# An antibody Fv against a DUF2188 protein, residue by residue

## The starting interface

We began with an antibody Fv whose loops lay across strands and adjoining loops of its target, a DUF2188 domain-containing protein from Actinomycetes.

Starting design: VH: QVQLVQSGAEVKKPGASVKVSCKAFGYTFTDYNMHWVRQAPGQGLEWVGWINPYSGLTNYAQKFQGRVTMTRDTSISTAYMELSRLRSDDTAVYYCARDNGGYGSFEIWGQGTMVTVSS VL: DIQMTQSPSSVSASVGDRVTIACRASESVRRYLNWYQQRPGKAPQLLIYAASRLHSGVPSRFSGSGSGTDFTLTINSLQPEDFATYYCQQVIKKPQTFGGGTKLEIK

Target: MMDRTVLHVVPRSGHWHVEKDEVGVATSDTKEKAVELAREAAGRSKPSQVVVHGEDGQIQDEFTYQDDPFPPRG

In silico complex, binder last:
């Protein structure tokens, strides 16, 4: 089974890095912007995940991107 | 070459403290969290805690709360672990290990520091 | 705390054998599971991260599988240098915990 693409948003020396399979692909001064960049990249690379770390290195959030068999609400 | 070099072996009496150092080479010290792991003779690996060398933020296993202090000196790329009120069951090899971030793998380990606690 | 249980605690095998080591977590760790090899007198070395991804330089005879709570390390065609102790580690939440280890001994 092929692993899906995983992008990690991690703190690095006061900045935020977007890492794809441990290779840096983007950097931002803010976590929010790094998450935005990671989600955009993940949306282009489905199936994919974005895993967001806090300043303490713990996983705080995750976003999953794949074709959803369930339609949006509403 | 990326490596972690630890201070030498220590022999201590019960009730004393020990401070082990871990100097980083070949990478930006403040980019990665540093973990401490110990291994008693013939036993498995036990996580002690970690430090973010940039911020100084720490987290310790509950077993060590109140007895362990992790610090760093960014000017010499060195992390420290101090364990106080030593007991005989603190006898172990103490390792530092660098967290790779994302998947949390410990890619780089120090050579280990034997701490022996005996009366 | 998440408890990690390895089995067997030791195994005797010969060069060329295939060995499988199991690791079970007390709650889901998803794919945040790493494997380490420790040779006598040496620090542990990373073999596999993210349950199944080989660390750079690790021979392809090593493989990992699983997700959630049940994980397996497989060594195909054992070599003399593979006789060591193997540890799994969960890294989904602190404290990051290790399995008790599996000692692989030469028969």
């Amino acid at each position: 089974m092929m692993d899906r693409t995983v992008l990690h948003v991690v703190p690095r020396s006061g900045h935020w890095h977007v890492e794809k399979d441990e290779v840096g692909v983007a950097t931002s001064d803010t976590k929010e912007k790094a998450v935005e960049l990671a989600r955009e990249a993940a949306g282009r690379s489905k199936p994919s995940q974005v895993v967001v770390h806090g300043e303490d290195g713990q996983i705080q959030d995750e976003f999953t991107y794949q074709d959803d068999p369930f339609p949006p609400r509403g | 070459q990326v490596q972690l070099v630890q201070s030498g072996a220590e022999v201590k009496k019960p009730g004393a403290s020990v401070k082990v150092s871990c100097k980083a080479f070949g990478y930006t010290f403040t980019d990665y969290n540093m973990h401490w792991v110990r291994q008693a003779p013939g036993q498995g690996l036990e996580w002690v805690g970690w430090i973010n060398p940039y911020s100084g933020l720490t987290n310790y296993a509950q077993k060590f709360q109140g007895r362990v202090t992790m610090t760093r000196d960014t000017s010499i790329s060195t992390a420290y672990m101090e364990l106080s009120r030593l007991r005989s069951d603190d006898t172990a090899v103490y390792y530092c290990a660098r967290d790779n971030g994302g998947y949390g793998s410990f890619e780089i380990w120090g050579q280990g520091t034997m701490v022996t606690v005996s009366s | 705390d998440i408890q990690m249980t390895q089995s067997p605690s030791s195994v005797s095998a010969s060069v060329g054998d295939r060995v499988t080591i199991a690791c079970r977590a007390s709650e889901s760790v998803r794919r945040y599971l790493n494997w380490y090899q420790q040779r006598p007198g040496k620090a542990p070395q990373l073999l596999i991260y993210a349950a199944s991804r080989l660390h750079s330089g690790v021979p392809s005879r090593f493989s990992g599988s699983g997700s959630g709570t049940d994980f397996t390390l497989t060594i195909n065609s054992l070599q003399p240098e593979d006789f060591a102790t193997y540890y799994c580690q969960q890294v989904i939440k602190k404290p990051q915990t290790f399995g008790g280890g599996t000692k692989l001994e030469i028969k």

All structures and effects here were predicted, not measured, and real binding may differ. HC and LC denote the binder's heavy and light chains, each numbered sequentially.

At one end, HC T30, D31, Y32 and Y54 surrounded the target's R12, S13 and G14. In the middle, the backbone of HC G102 hydrogen-bonded to target H8 and H53, while HC W50 and L57 rested on target D56. LC R30 and R53 formed salt bridges with target E62 and D21, respectively.

## CDR-H3 and the surrounding loops

The first step was HC N100R, at a CDR-H3 asparagine whose backbone hydrogen-bonded to target R12. It was expected to reduce affinity, so the start remained the running best. The mutant could not be placed reliably, which left crowding or repulsion near R12 as only a guess.

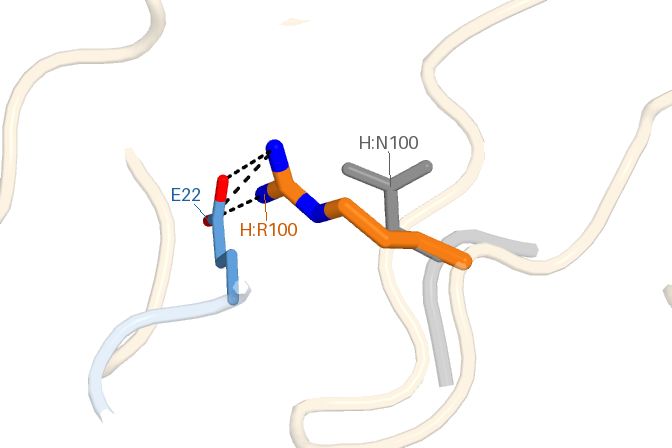
HC N100R near target E22, with the old side chain gray, the new one orange and the target's residues blue. Only one of the repeated predictions is pictured each time, with dashes for its possible hydrogen bonds; the discussion ignores those that don't recur across predictions.

Next door, HC G101I replaced a glycine that only grazed target V10 and R12. This mutation was expected to enhance affinity and joined the running best. The isoleucine settled against target V10, P11 and H53, probably covering a largely nonpolar patch that glycine had left open.

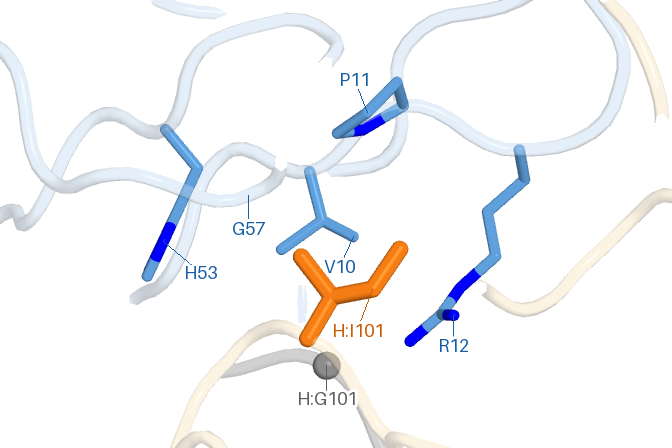
HC G101I with target V10, P11, R12, H53 and G57.

LC Y32F removed the hydroxyl from a CDR-L1 tyrosine that lay against target I59 and hydrogen-bonded to E62. Predicted affinity hardly moved, and tyrosine stayed. Phenylalanine lost the hydrogen bond but touched target V51 as well as I59, so the bond was either dispensable or offset by packing.

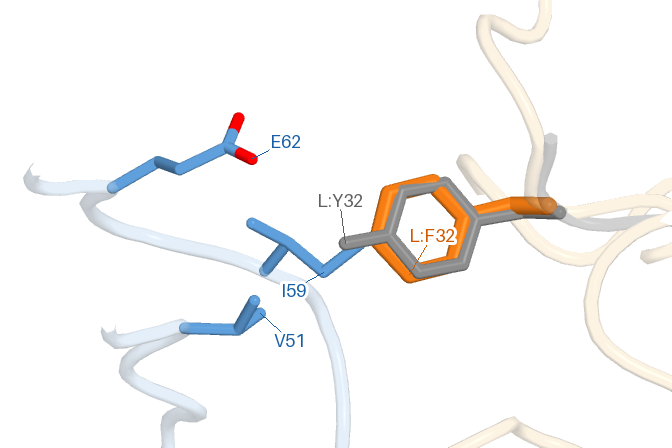
LC Y32F with target V51, I59 and E62.

In CDR-H1, HC D31S changed an aspartate that leaned on target R12, hydrogen-bonded to S13 and made backbone hydrogen bonds to both. Affinity was expected to hold steady, and the mutation was set aside. Serine reproduced all those contacts, and HC N100 picked up target E22. The negative charge seemed unnecessary.

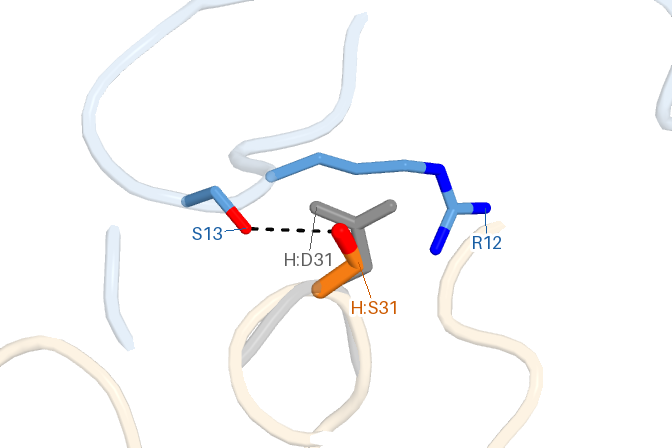
HC D31S with target R12 and S13.

LC R53K exchanged positive side chains in CDR-L2, where arginine paired with target D21. No real change in affinity was expected, so arginine remained. Lysine found no lasting partner, while HC N100 again touched target E22. That salt bridge apparently contributed little on balance.

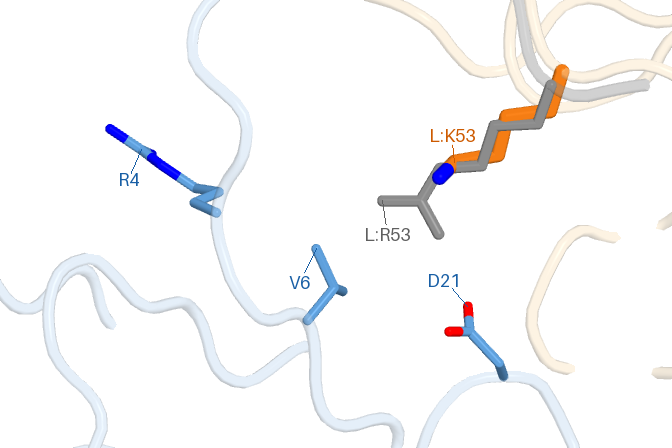
LC R53K with target R4, V6 and D21.

## The heavy chain around target R12 and E22

HC Y32E put an acid in place of the CDR-H1 ring that lay against target R12. It was expected to reduce affinity and was dropped. Glutamate did form a salt bridge with R12, but HC D31 lost its packing on R12, HC N100 its backbone bond to R12, and HC I101 its contact with target P11. The ring may have held the arginine in a position that suited these neighbors.

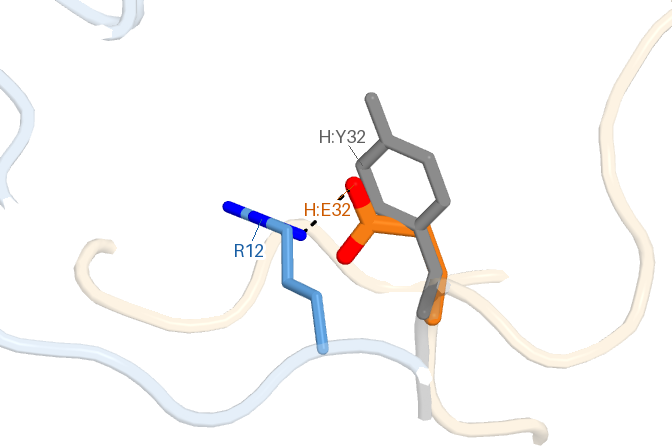
HC Y32E with target R12.

At the base of CDR-H3, HC E107N neutralized a glutamate that sat close to another negative charge, target E22. Expected affinity stayed about level, and the running best stood. Asparagine made no stable contact; HC I101 gained target G57, while HC N100 lost its backbone bond to target R12. Relieving the repulsion did not appear to be enough.

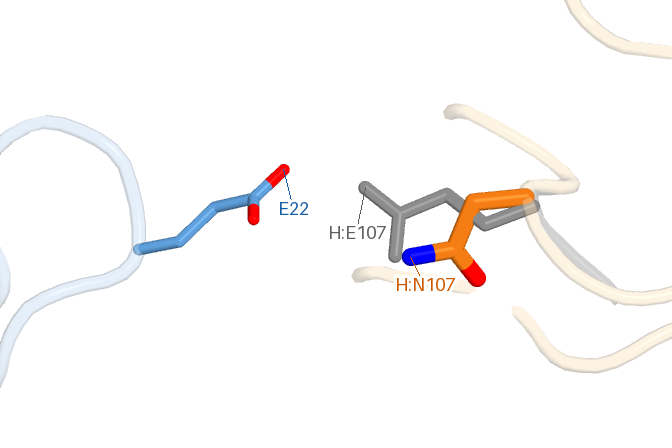
HC E107N with target E22.

HC I101P replaced the isoleucine nestled against target V10, P11 and H53. A large reduction in affinity was expected, and isoleucine was kept. No trustworthy bound arrangement emerged. Proline restricts the backbone and lacks an amide hydrogen, so it may have distorted the loop.

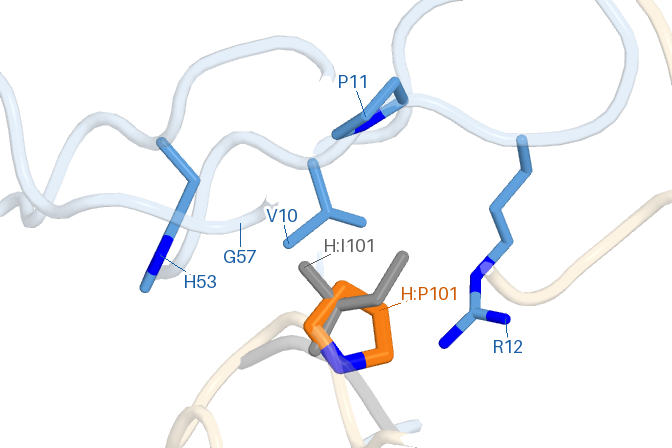
HC I101P with target V10, P11, R12, H53 and G57.

With HC E107K, the glutamate facing target E22 had its charge reversed. This was expected to enhance affinity, and the running best now carried HC I101 and K107. Lysine formed a salt bridge with E22. Recall that neutral asparagine had made little difference: the gain probably depended on creating an attraction.

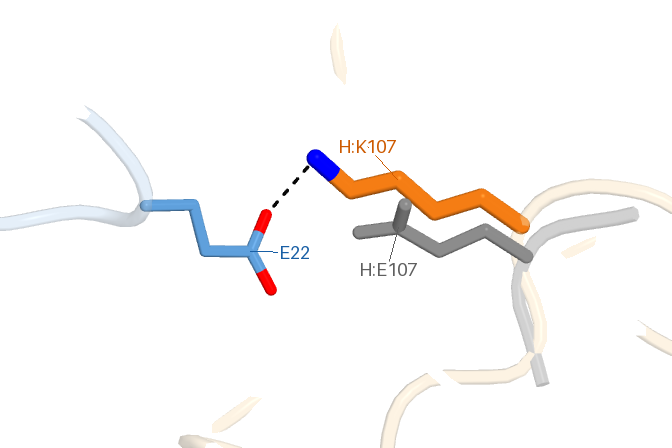
HC E107K with target E22.

## The light chain and the target's D56 loop

In CDR-L3, LC K94Y replaced a lysine that hydrogen-bonded to the backbone of target D56. Affinity was expected to be much the same, so this step left the running best alone. Tyrosine preserved the bond and added packing against target D56 and Q58, though the extra contact brought no evident benefit.

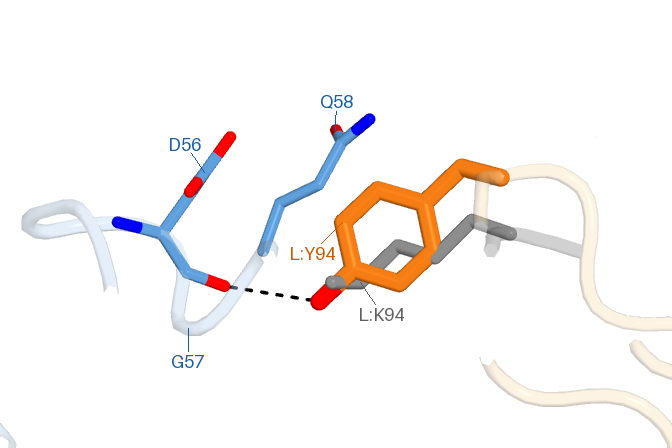
LC K94Y with target D56, G57 and Q58.

LC R31Q altered a CDR-L1 arginine that merely brushed target M1. It left predicted affinity essentially unchanged and was not adopted. Glutamine had no persistent contact, as would fit a position on the rim of the interface.

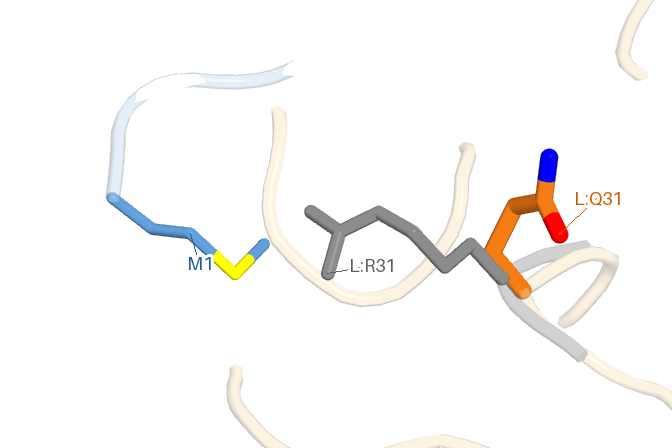
LC R31Q with target M1.

The next step combined HC G104R with LC K94Y. The CDR-H3 glycine had no regular partner, and the lysine bonded to the backbone of target D56. Together they were expected to enhance affinity, and both entered the running best.

HC R104 hydrogen-bonded to the backbone of target G57, while LC Y94 kept the D56 bond and rested on target Q58. HC L57 also gained contact with target D56, and HC Y103 with target E22. Because LC K94Y alone had been neutral, the arginine probably made the difference, though it may have needed the tyrosine alongside it.

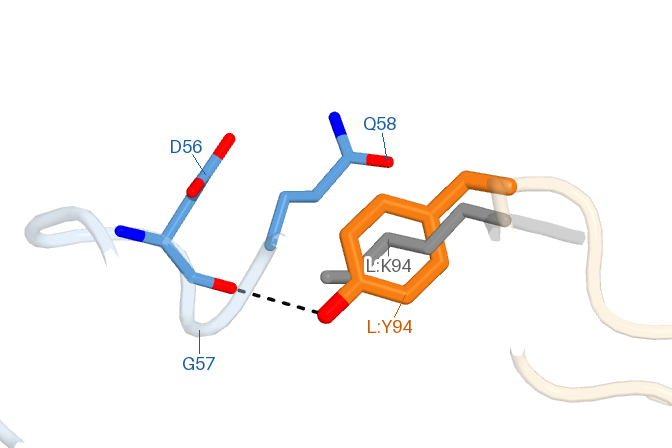
LC K94Y with target D56, G57 and Q58.

HC R104N then shortened and neutralized the side chain that reached the backbone of target G57. Little change in affinity was expected, and arginine stayed. Asparagine made the same bond, suggesting that hydrogen bonding mattered more here than charge. Nearby contacts shifted: HC G102 lost its bonds to target H8 and H53, HC I101 bonded to H53 instead, HC N33 bonded to target D56, and HC Y103 traded target E22 for V6.

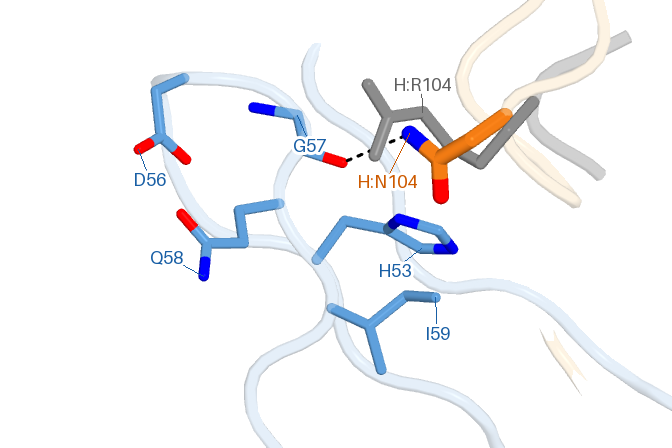
HC R104N with target H53, D56, G57, Q58 and I59.

## Along the target strand from H8 to R12

HC Y32Q swapped the ring on target R12 for a neutral amide. The mutation was expected to reduce affinity and was discarded. Glutamine scarcely reached R12. Both an acid and an amide had now fallen short of tyrosine, pointing to the value of a broad aromatic face against this arginine.

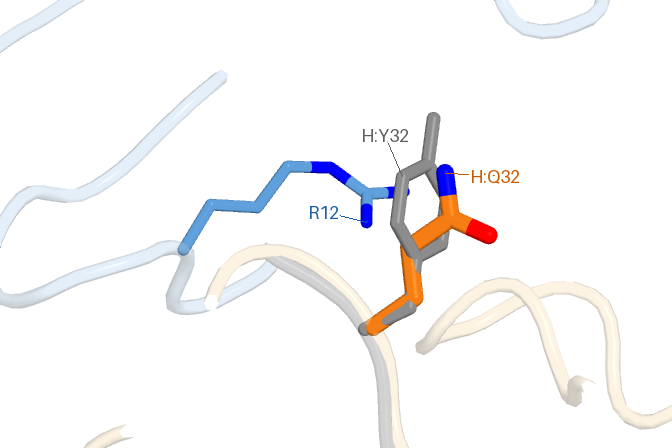
HC Y32Q with target R12.

HC G102N added a side chain where the backbone bonded to target H8 and H53. The expected affinity was comparable, and glycine remained. Asparagine retained both bonds, pressed against target H8 and E22, and hydrogen-bonded to E19, while HC N100 took over packing on E22 from HC Y103. The cost of stripping water from polar groups may have cancelled the added contacts.

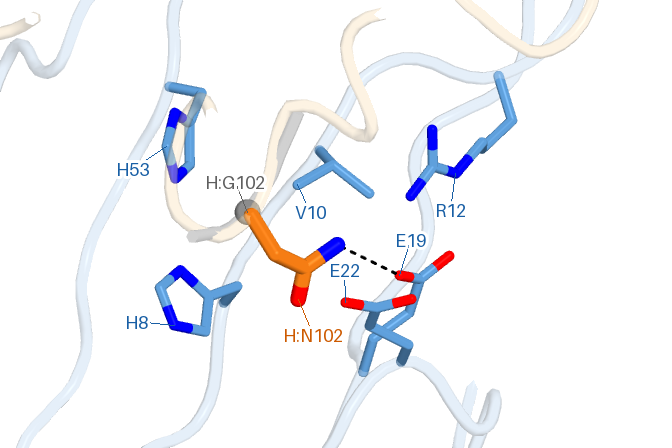
HC G102N with target H8, V10, R12, E19, E22 and H53.

HC I101G and HC Y103F came as a pair. The isoleucine had covered target V10, P11 and H53, and the tyrosine had touched target H8 and E22. Affinity was expected to stay roughly where it was, so neither was carried forward.

Glycine again only skimmed target V10 and R12, but phenylalanine contacted target V6, H8, D21 and E22. Target D3 also gained a salt bridge with LC R31, a hydrogen bond with LC S52 and contact with LC R53. These gains may have compensated for the missing isoleucine, but HC Y103F was never tried alone.

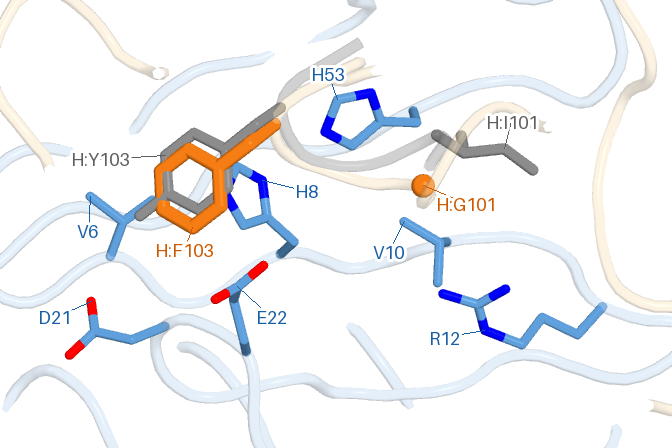
HC I101G and Y103F with target V6, H8, V10, R12, D21, E22 and H53.

## The whole interface

The best design overall carried HC G101I, G104R and E107K with LC K94Y. Together these were expected to enhance affinity greatly over the start, although confidence in the modelled interface was only moderate.

Final design: VH: QVQLVQSGAEVKKPGASVKVSCKAFGYTFTDYNMHWVRQAPGQGLEWVGWINPYSGLTNYAQKFQGRVTMTRDTSISTAYMELSRLRSDDTAVYYCARDNIGYRSFKIWGQGTMVTVSS VL: DIQMTQSPSSVSASVGDRVTIACRASESVRRYLNWYQQRPGKAPQLLIYAASRLHSGVPSRFSGSGSGTDFTLTINSLQPEDFATYYCQQVIKYPQTFGGGTKLEIK

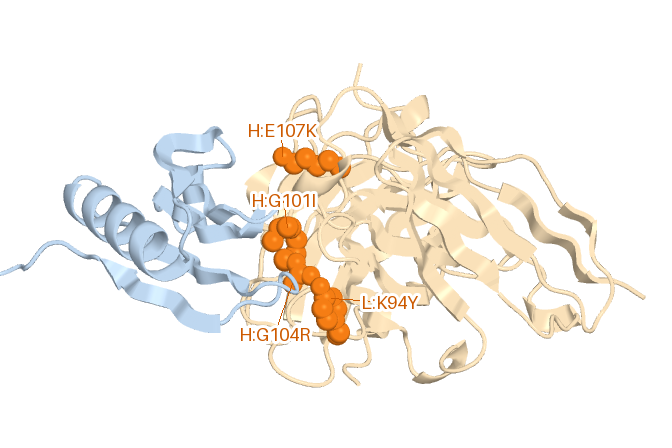
The final complex, with the target pale blue, the binder pale orange and side chains that differ from the start as orange spheres.

So what did this target want? The predictions favored an aromatic ring at HC 32 against target R12, a branched hydrophobic side chain at HC 101 over target V10, P11 and H53, and a positive charge at HC 107 opposite target E22. They also favored arginine or asparagine at HC 104, bonding to the backbone of target G57, at least with tyrosine at LC 94.

They tolerated the substitutions tried at HC 31 and 102 and at LC 31, 32 and 53. They argued against proline at HC 101, arginine at HC 100, and glutamate or glutamine at HC 32, where even a new salt bridge did not make up for the lost ring.